# Designing a minibinder against a HEPN domain-containing protein

## The surface and the starting design

The binder covers a mostly helical surface on a HEPN domain-containing protein from Fluoribacter gormanii. Leucines, isoleucines, valines and a tyrosine form a hydrophobic strip there, interrupted by serines and an asparagine and bordered by charged side chains. Structures and outcomes alike are computed, not measured: the effect of each change is read from how a model rates the predicted interface.

Target sequence: MLLDSLIKMYIVLGGSIIESITKIYLKGKCGKCFDKKSEYLFTKGIIDKKLKDDLNWVWSLRSNIHLYDMPHREYDSTHYARLSVVRCNLALEKLKSCLQEYSDN

Starting binder sequence: EIIEEIIEILKEAPKVFEKSRDKFSDEENELLDLLLKYLFKLYEIIVDIYKNAGDKDIKKDIEDTAFSDLSSFLYSLLFIIKKYA

Predicted structure:
């Protein structure tokens, strides 16, 4: 429960950062819905398919955080939490790098 | 301001956690170490986009969303470390 709550809050934070980054770099360039933003980034070649999937995953979890469940007892819940945090963080770092590189052109 | 508050908490959280390590399992300590490490990285990302925003309305939005969520996470993390340690 306590650990689950921290991971949920981390995902919410990740989604907020994704929102802020995309608002800055995509202002006026595409629709406001996140699916349009991630698709725009992909079709322009700014991000690859893996990153698009990871960003959509973070956004989906944030939008449905009340439905996010920790794994069953036969899975290490701490391990699953670590993987979720790692996936979210790598996606954010890569997104920042991709957008910064693109905007520098 | 919220940015100064956040960095002060980020500097103190590892110190508070070090005092509480024996109250957590090895697995919980590993996760908390990871969370603290990544929070510093996320803070750096938010500060960078904030400094480069250029528009007062965008800066305000970042304060109200990303910095606010970071602050909320930090307070919850400290609450857990202090109370359940």
């Amino acid at each position: 429960m306590l650990l689950d709550s921290l991971i949920k809050m981390y995902i919410v934070l990740g989604g907020s950062i994704i929102e802020s980054i995309t608002k800055i770099y995509l202002k006026g360039k595409c629709g406001k819905c996140f699916d349009k933003k991630s698709e725009y980034l992909f079709t322009k070649g700014i991000i690859d398919k893996k990153l698009k999937d990871d960003l959509n995953w973070v956004w989906s979890l944030r939008s449905n955080i009340h439905l996010y469940d920790m794994p069953h007892r036969e899975y290490d819940s701490t391990h699953y939490a670590r993987l979720s945090v790692v996936r979210c963080n790598l996606a954010l770092e890569k997104l920042k790098s991709c957008l910064q590189e693109y905007s520098d052109n | 301001e919220i940015i100064e508050e956040i960095i002060e908490i980020l500097k103190e959280a590892p110190k508070v956690f070090e005092k509480s390590r024996d109250k957590f399992s090895d697995e919980e300590n590993e996760l908390l170490d990871l969370l603290l490490k990544y929070l510093f990285k996320l803070y750096e990302i938010i500060v960078d986009i904030y400094k480069n925003a250029g528009d007062k309305d965008i800066k305000k939005d970042i304060e109200d969303t990303a910095f606010s969520d970071l602050s909320s996470f930090l307070y919850s993390l400290l609450f857990i470390i202090k109370k359940y340690a």

The binder has 85 residues in three helices, and its second and third helices face the target. On helix 2, Leu31, Leu35, Tyr38, Leu42, Ile46 and Ile49 line up along the strip, while helix 3 adds Leu70, Phe73, Leu77 and Ile80. Four salt bridges flank them, joining binder Lys41, Asp48, Asp55 and Asp61 to target Glu93, Lys96, Lys27 and Lys23, respectively.

Each trial makes several substitutions in the best design so far and is compared with it. Only an improvement is carried forward. Because the substitutions come together, an outcome belongs to the whole set.

## Trial 1: Glu28Lys/Ile46Asp/Asp57Lys

The modelled interaction gets weaker. Binder positions 28 and 57 make no steady target contact before or after. Asp46, on helix 2, still lies against target Ile17, but puts a carboxylate where isoleucine supplied hydrocarbon. Stripping water from a charge without giving it a partner is costly, which may explain the decline.

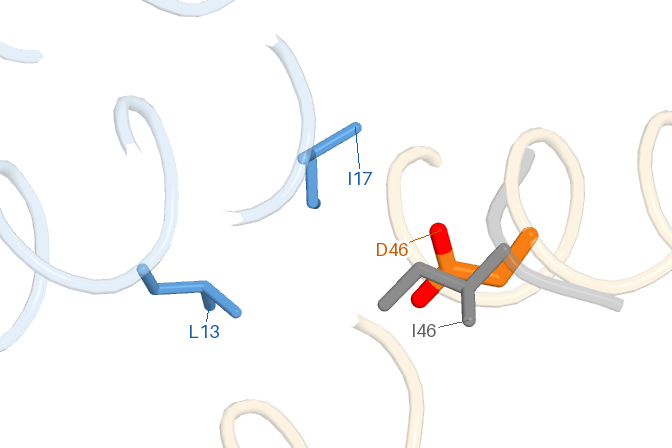
Ile46Asp beside target Leu13 and Ile17, with the old side chain in gray, the new one in orange and target residues in blue. Each close-up shows one of several predicted models, with close polar atoms joined by dashes; the text follows the consensus of the predictions, so the two can differ.

## Trial 2: Leu35Tyr/Leu42Gln/Asp69Leu

This set is predicted to weaken binding greatly. The larger Tyr35 leaves target Tyr10 and Val85 for target Leu6. Gln42 keeps the leucine's contacts with target Tyr10, Leu13 and Ile17, bringing in an amide that finds no hydrogen bond. On helix 3, Leu69 still touches target Leu13 but cannot reproduce the aspartate's hydrogen bond to target Ser16.

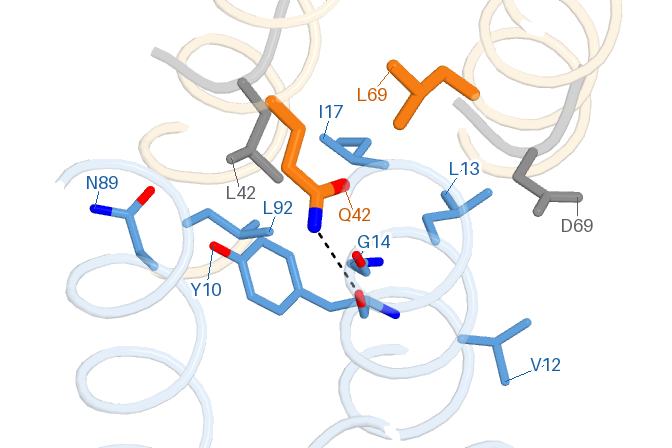
Leu42Gln and Asp69Leu, with target Tyr10, Val12, Leu13, Ile17 and Asn89 among the residues drawn.

## Trial 3: Leu31Tyr/Leu32Gln/Thr65Met

These substitutions are expected to hurt. Binder Leu31 sits among target Leu3, Ile7, Ala81 and Arg82, and tyrosine keeps all but Arg82. Position 32 remains marginal, while Met65 gains packing against target Ser20, Lys23 and Ile24. Meanwhile, binder Leu34 and Leu35 lose target Val85 and the Lys41 salt bridge disappears, suggesting that the bulkier ring unsettles helix 2.

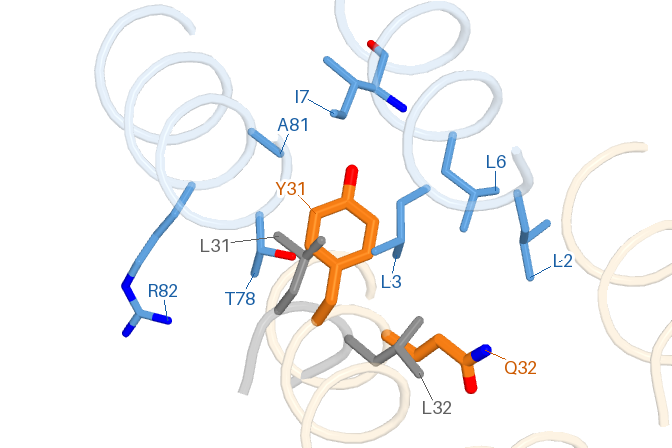
Leu31Tyr and Leu32Gln near target Leu2, Leu3, Leu6, Ile7, Thr78, Ala81 and Arg82.

## Trial 4: Ile45Val/Asp48Gln/Phe73Met

Predicted binding falls sharply. Val45 shifts from target Glu93 to Lys96, and neutral Gln48 offers that lysine a hydrogen bond in place of a salt bridge. Binder Phe73 spans target Leu6, Met9 and Tyr10, whereas methionine reaches only target Met9 and Leu13. Losing both a charge pair and a broad aromatic face is a plausible cause.

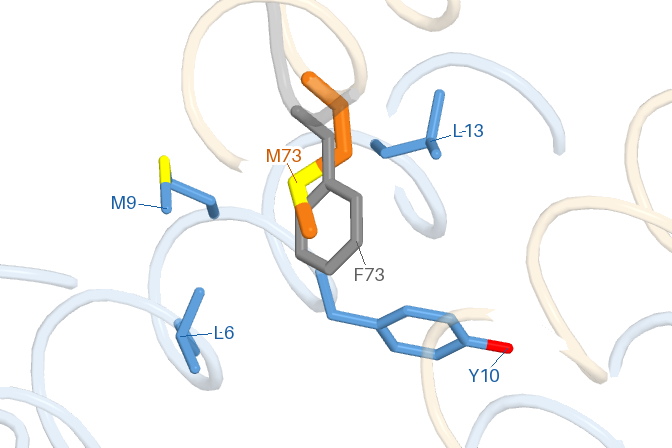
Phe73Met with target Leu6, Met9, Tyr10 and Leu13.

## Trial 5: Ala66Gln/Asp69Val

The pair weakens the modelled interaction. On helix 3, Ala66 only grazes the target, while glutamine hydrogen-bonds to target Ser16 and Ser20 and rests on Ile17. Val69, however, gives up its position's bond to target Ser16, and binder Leu31 and Leu35 lose packing farther away. New hydrogen bonds need not improve an interface as a whole.

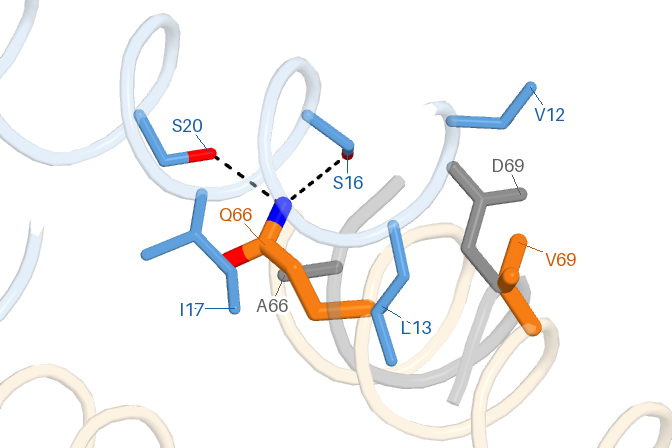
Ala66Gln and Asp69Val beside target Val12, Leu13, Ser16, Ile17 and Ser20.

## Trial 6: Leu32Ala/Ile58Val/Ala66Gly

Here the modelled interaction becomes much weaker. All three side chains shrink. Ala32 stays marginal, Val58 still meets target Ile24, and Gly66 makes a backbone hydrogen bond to target Ser16. The binder appears to shift: helix 1 now touches target Leu2, Leu3 and Leu6, and binder Asp55 loses its salt bridge. Glycine, which tends to destabilize helices, may contribute.

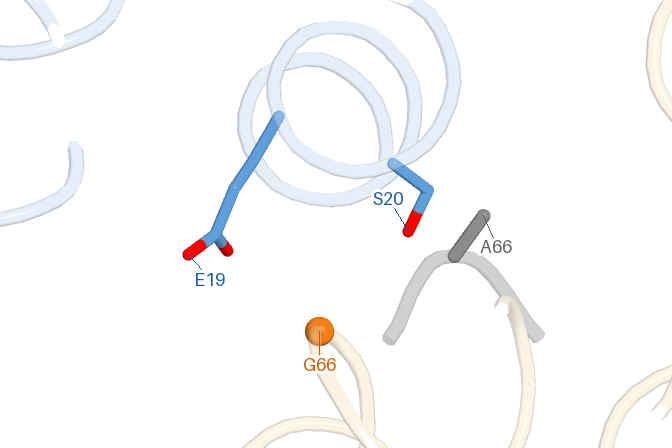
Ala66Gly near target Glu19 and Ser20, with the old binder laid onto the new pose.

## Trial 7: Leu32Ala/Tyr38Lys

The prediction is for weaker binding. Ala32 loses the leucine's faint touch on target Leu6. Binder Tyr38, midway along helix 2, covers target Tyr10, Val85, Val86 and Asn89. Lysine retains all but Val86 and adds hydrogen bonding involving the backbone, yet a thin, charged chain is probably a poorer cover for this patch than a ring.

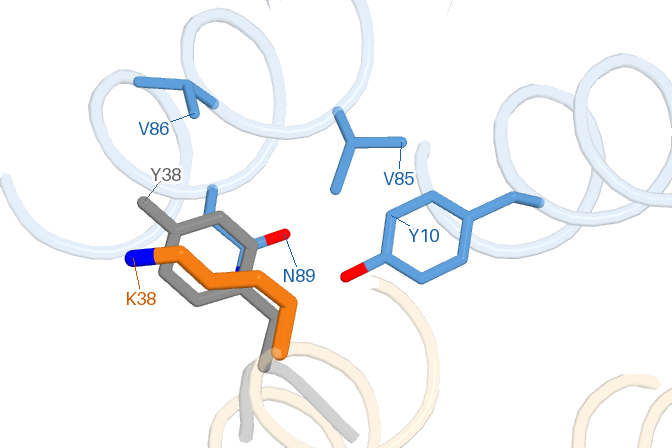
Tyr38Lys with target Tyr10, Val85, Val86 and Asn89.

## Trial 8: Tyr38Val/Ile49Leu/Phe73Trp

This combination is also expected to hurt. Val38, like lysine, misses target Val86, so hydrophobicity without reach may be insufficient there. Leu49 keeps target Ile21 and gains Tyr25, but leaves target Ser20, Ile24 and Lys96. Trp73, although larger than phenylalanine, loses target Leu6, just as methionine does.

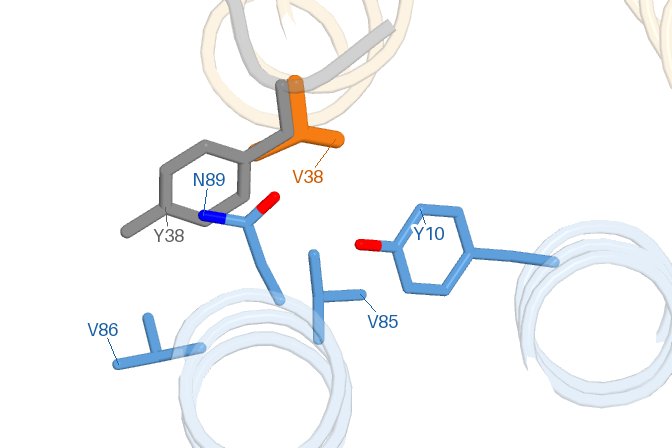
Tyr38Val with target Tyr10, Val85, Val86 and Asn89.

## Trial 9: Leu34Asn/Asp69Ser

Binding is predicted to weaken. Leu34, on helix 2, lies against target Arg82 and Val85, whereas asparagine merely brushes Arg82. Ser69 preserves both the contact with target Leu13 and the hydrogen bond to target Ser16. The lost packing at 34 is the visible cost, though removing the charge at 69 could also matter.

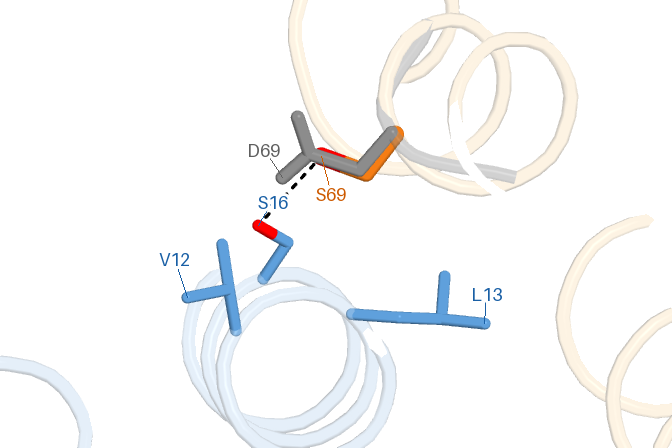
Asp69Ser beside target Val12, Leu13 and Ser16.

## Trial 10: Lys41Arg/Ile49Leu

The modelled interaction gets stronger, and this becomes the best design so far. Arg41 keeps the salt bridge to target Glu93 and also packs against it, as suits a long side chain with a flat, charged tip. Leu49 narrows its contacts to target Ile21 and Ile24, while binder Leu42 and Ile45 gain target Leu92. Leu49 also appears in the weaker design of trial 8, but with different companions, so its own contribution remains unresolved. Both substitutions are carried forward.

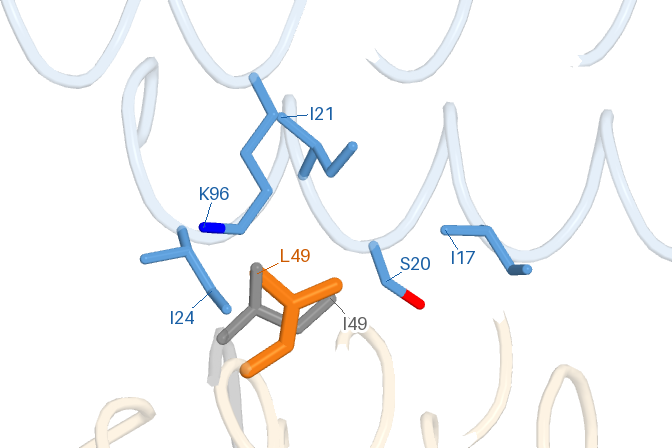
Ile49Leu with target Ile17, Ser20, Ile21, Ile24 and Lys96.

## Trial 11: Glu27Asp/Arg41Ser/Ala66Lys

Against the updated design, predicted binding is weaker. Asp27, on helix 2, stays on target Thr78 and adds a salt bridge to target Arg82. Lys66 hydrogen-bonds to target Ser16 and Ser20, much as glutamine does. But Ser41 reduces the link with target Glu93 to a hydrogen bond, and binder Asp61 loses its bridge to target Lys23. These losses may outweigh the new polar contacts.

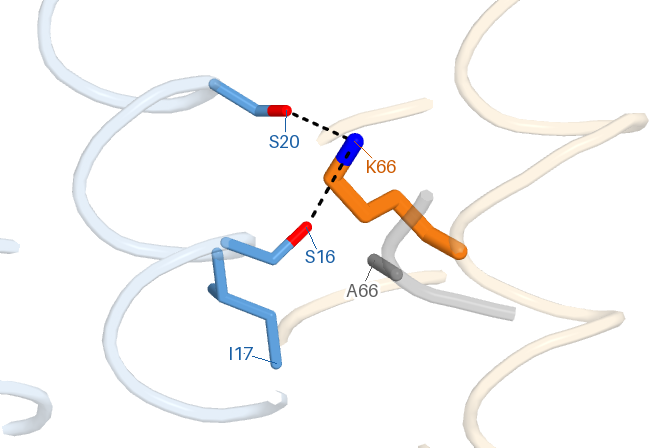
Ala66Lys beside target Ser16, Ile17 and Ser20.

## Trial 12: Leu31Trp/Arg41Ile/Ala66Trp

The modelled interaction is far weaker. The binder can no longer be placed with confidence, so the new contacts are unknown. Isoleucine cannot pair with target Glu93 as arginine does. The tryptophans may overcrowd the sites of Leu31, by target Leu3 and Ala81, and of Ala66, by target Ser16.

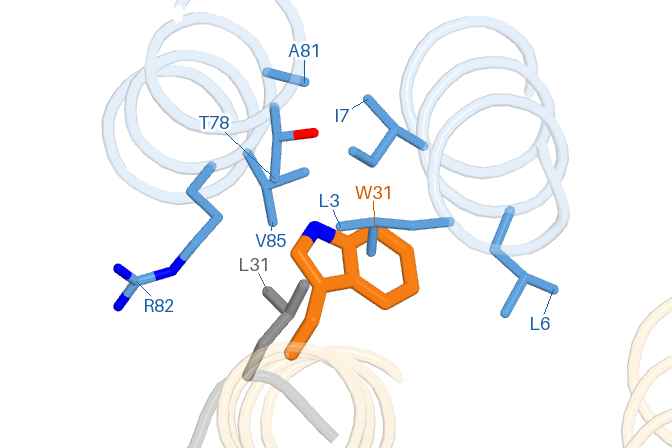
Leu31Trp with target Leu3, Leu6, Ile7, Thr78, Ala81, Arg82 and Val85.

## Trial 13: Ile46Val/Asp55Ser

These two substitutions are expected to hurt considerably. Val46 still touches target Ile17, with one carbon fewer to bury. Ser55, in the loop between helices 2 and 3, loses the salt bridge to target Lys27 and has no steady contact left. Either loss could loosen this end of the interface, though the contacts alone hardly explain so large a drop.

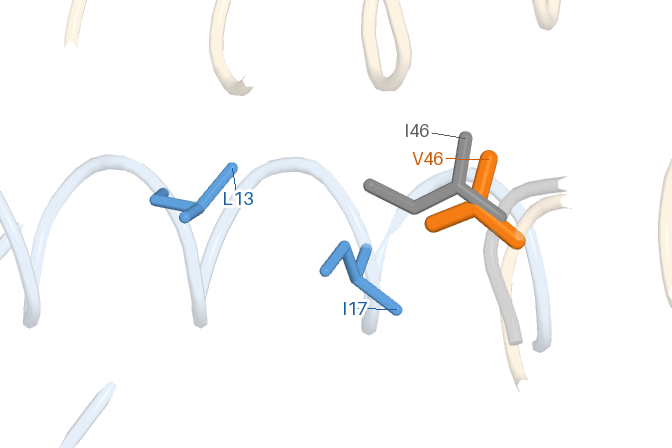
Ile46Val beside target Leu13 and Ile17.

## Trial 14: Ile45Lys/Ala66Phe

Predicted binding drops steeply. No reliable arrangement of the complex emerges, so any explanation rests on the old contacts. Binder Ile45 lies against target Leu92 and Lys96, where a lysine would bring like charges together. Phe66 puts another large ring where alanine faces target Ser16 and Ile17, and space may be short.

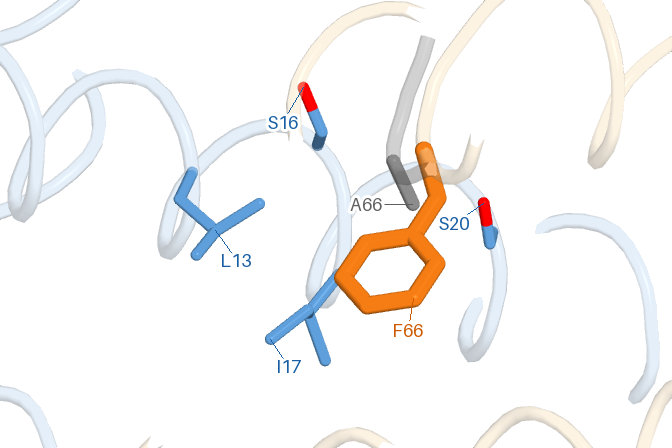
Ala66Phe with target Leu13, Ser16, Ile17 and Ser20.

## Trial 15: Val16Leu/Thr65Asn

The modelled interaction is essentially unchanged, and neither substitution is kept. Binder position 16, on helix 1, has no steady target contact as valine or leucine. Thr65 only skims target Ser16 and Ser20, and asparagine only skims Ser16. Similar side chains at the margins seem to make little difference.

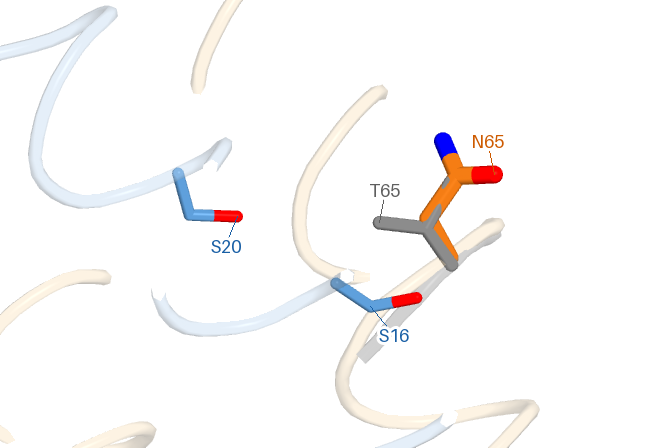
Thr65Asn near target Ser16 and Ser20.

## Trial 16: Leu34Ile/Leu42Lys/Ile80Glu

This set is predicted to weaken binding. Ile34 settles against target Arg82. Lys42 keeps target Tyr10, Leu13 and Ile17, loses Leu92 and hydrogen-bonds to target Asn89, while nearby binder Tyr38 loses target Tyr10, Val85 and Val86. Glu80, late in helix 3, lays a charge against target Leu2 and Leu6. Two charges in hydrophobic surroundings, together with the lost tyrosine packing, could account for the result.

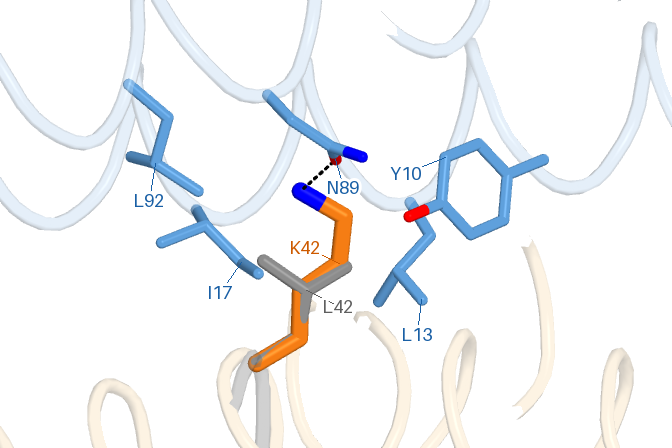
Leu42Lys with target Tyr10, Leu13, Ile17, Asn89 and Leu92.

## Trial 17: Arg41Gln/Asp48Thr/Asp69Asn

Neutralizing these three charges makes the modelled interaction much weaker. Gln41 abandons target Glu93 for a hydrogen bond to target Asn89, and Thr48 touches target Lys96 without a salt bridge. Asn69 still bonds to target Ser16 but leaves Leu13. The loss of two charge pairs from helix 2 is the likeliest explanation.

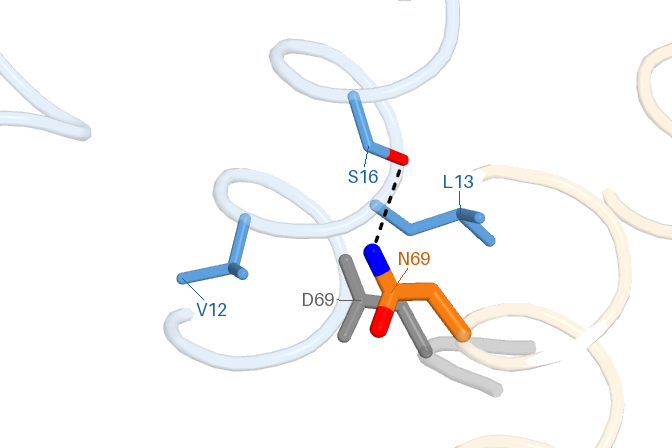
Asp69Asn beside target Val12, Leu13 and Ser16.

## Trial 18: Glu28Lys/Leu42Asn/Ile80Phe

These substitutions are expected to help, and all three enter the best design so far. Position 28 only grazes target Thr78, before and after. Asn42 gives up packing on target Tyr10, Leu13 and Leu92, but keeps Ile17 and hydrogen-bonds to Tyr10. Neither glutamine nor lysine makes that bond, so the short amide may suit the site better. Phe80 trades target Leu2 for Leu3 and keeps Leu6, offering a broad face to both leucines. The gain cannot be assigned to any one change.

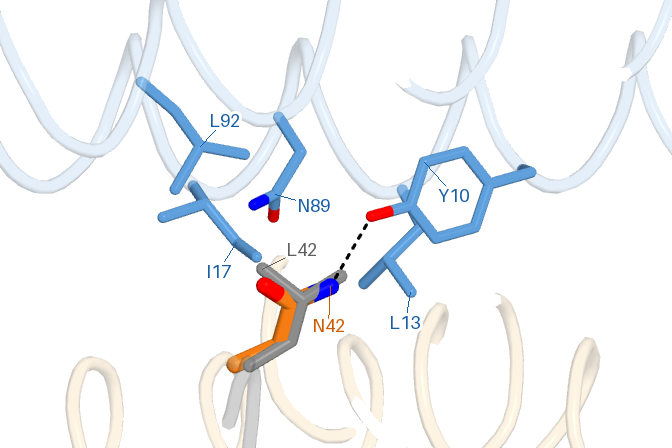
Leu42Asn with target Tyr10, Leu13, Ile17, Asn89 and Leu92.

## Trial 19: Lys51Asn/Asn52Arg/Ser76Gly

Predicted binding stays about level, so the set is not retained. Position 51 remains out of contact. Arg52, late in helix 2, newly packs against target Ile24 and Tyr25 and hydrogen-bonds to the tyrosine, but approaches the positive charge of target Lys96. Gly76 loses the serine's packing on target Met1 and Met9, and binder Asp55 loses its salt bridge. Gains and losses may cancel.

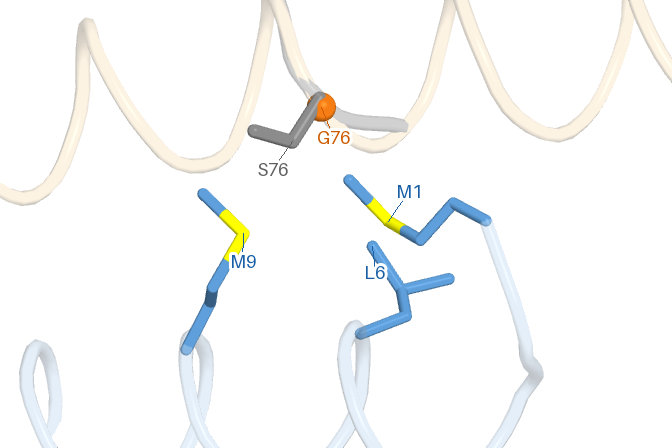
Ser76Gly near target Met1, Leu6 and Met9.

## The final design

The best design overall comes from trial 18 and carries Glu28Lys/Lys41Arg/Leu42Asn/Ile49Leu/Ile80Phe. Its interface is modelled with confidence, and it is predicted to bind far more strongly than the starting design.

Final binder sequence: EIIEEIIEILKEAPKVFEKSRDKFSDEKNELLDLLLKYLFRNYEIIVDLYKNAGDKDIKKDIEDTAFSDLSSFLYSLLFFIKKYA

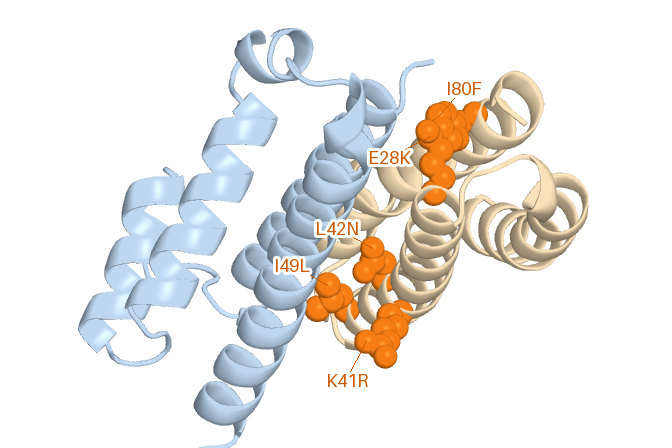
The whole final complex, with the target in pale blue, the binder in pale orange and the side chains that differ from the start as orange spheres.

## What this target wants from a binder

The predictions favor well-fitted hydrophobic side chains along the strip. On helix 2, these are Leu31 against target Leu3 and Ala81, Leu35 against target Tyr10 and Val85, Tyr38 against target Val85 and Asn89, Ile46 against target Ile17, and Leu49 against target Ile21 and Ile24. On helix 3, Leu70 covers target Leu13, while Phe73, Leu77 and Phe80 gather around target Leu6.

They also favor complementary charges at the border: Arg41 for target Glu93, and aspartates at 48, 55 and 61 for target Lys96, Lys27 and Lys23. Within the interface, the preferred design uses short hydrogen-bonding side chains, with Asn42 meeting target Tyr10 and Asp69 meeting target Ser16. Every tested set that replaces Ala66 or Asp69 is predicted to bind more weakly, whether the replacement is large or small.

The modelled results argue against neutralizing the salt bridges, putting charges on hydrophobic patches at 38, 46 or 80, and introducing large rings at 31 or 66. Since no substitution is tested alone, these preferences are inferred from combinations and await experiment.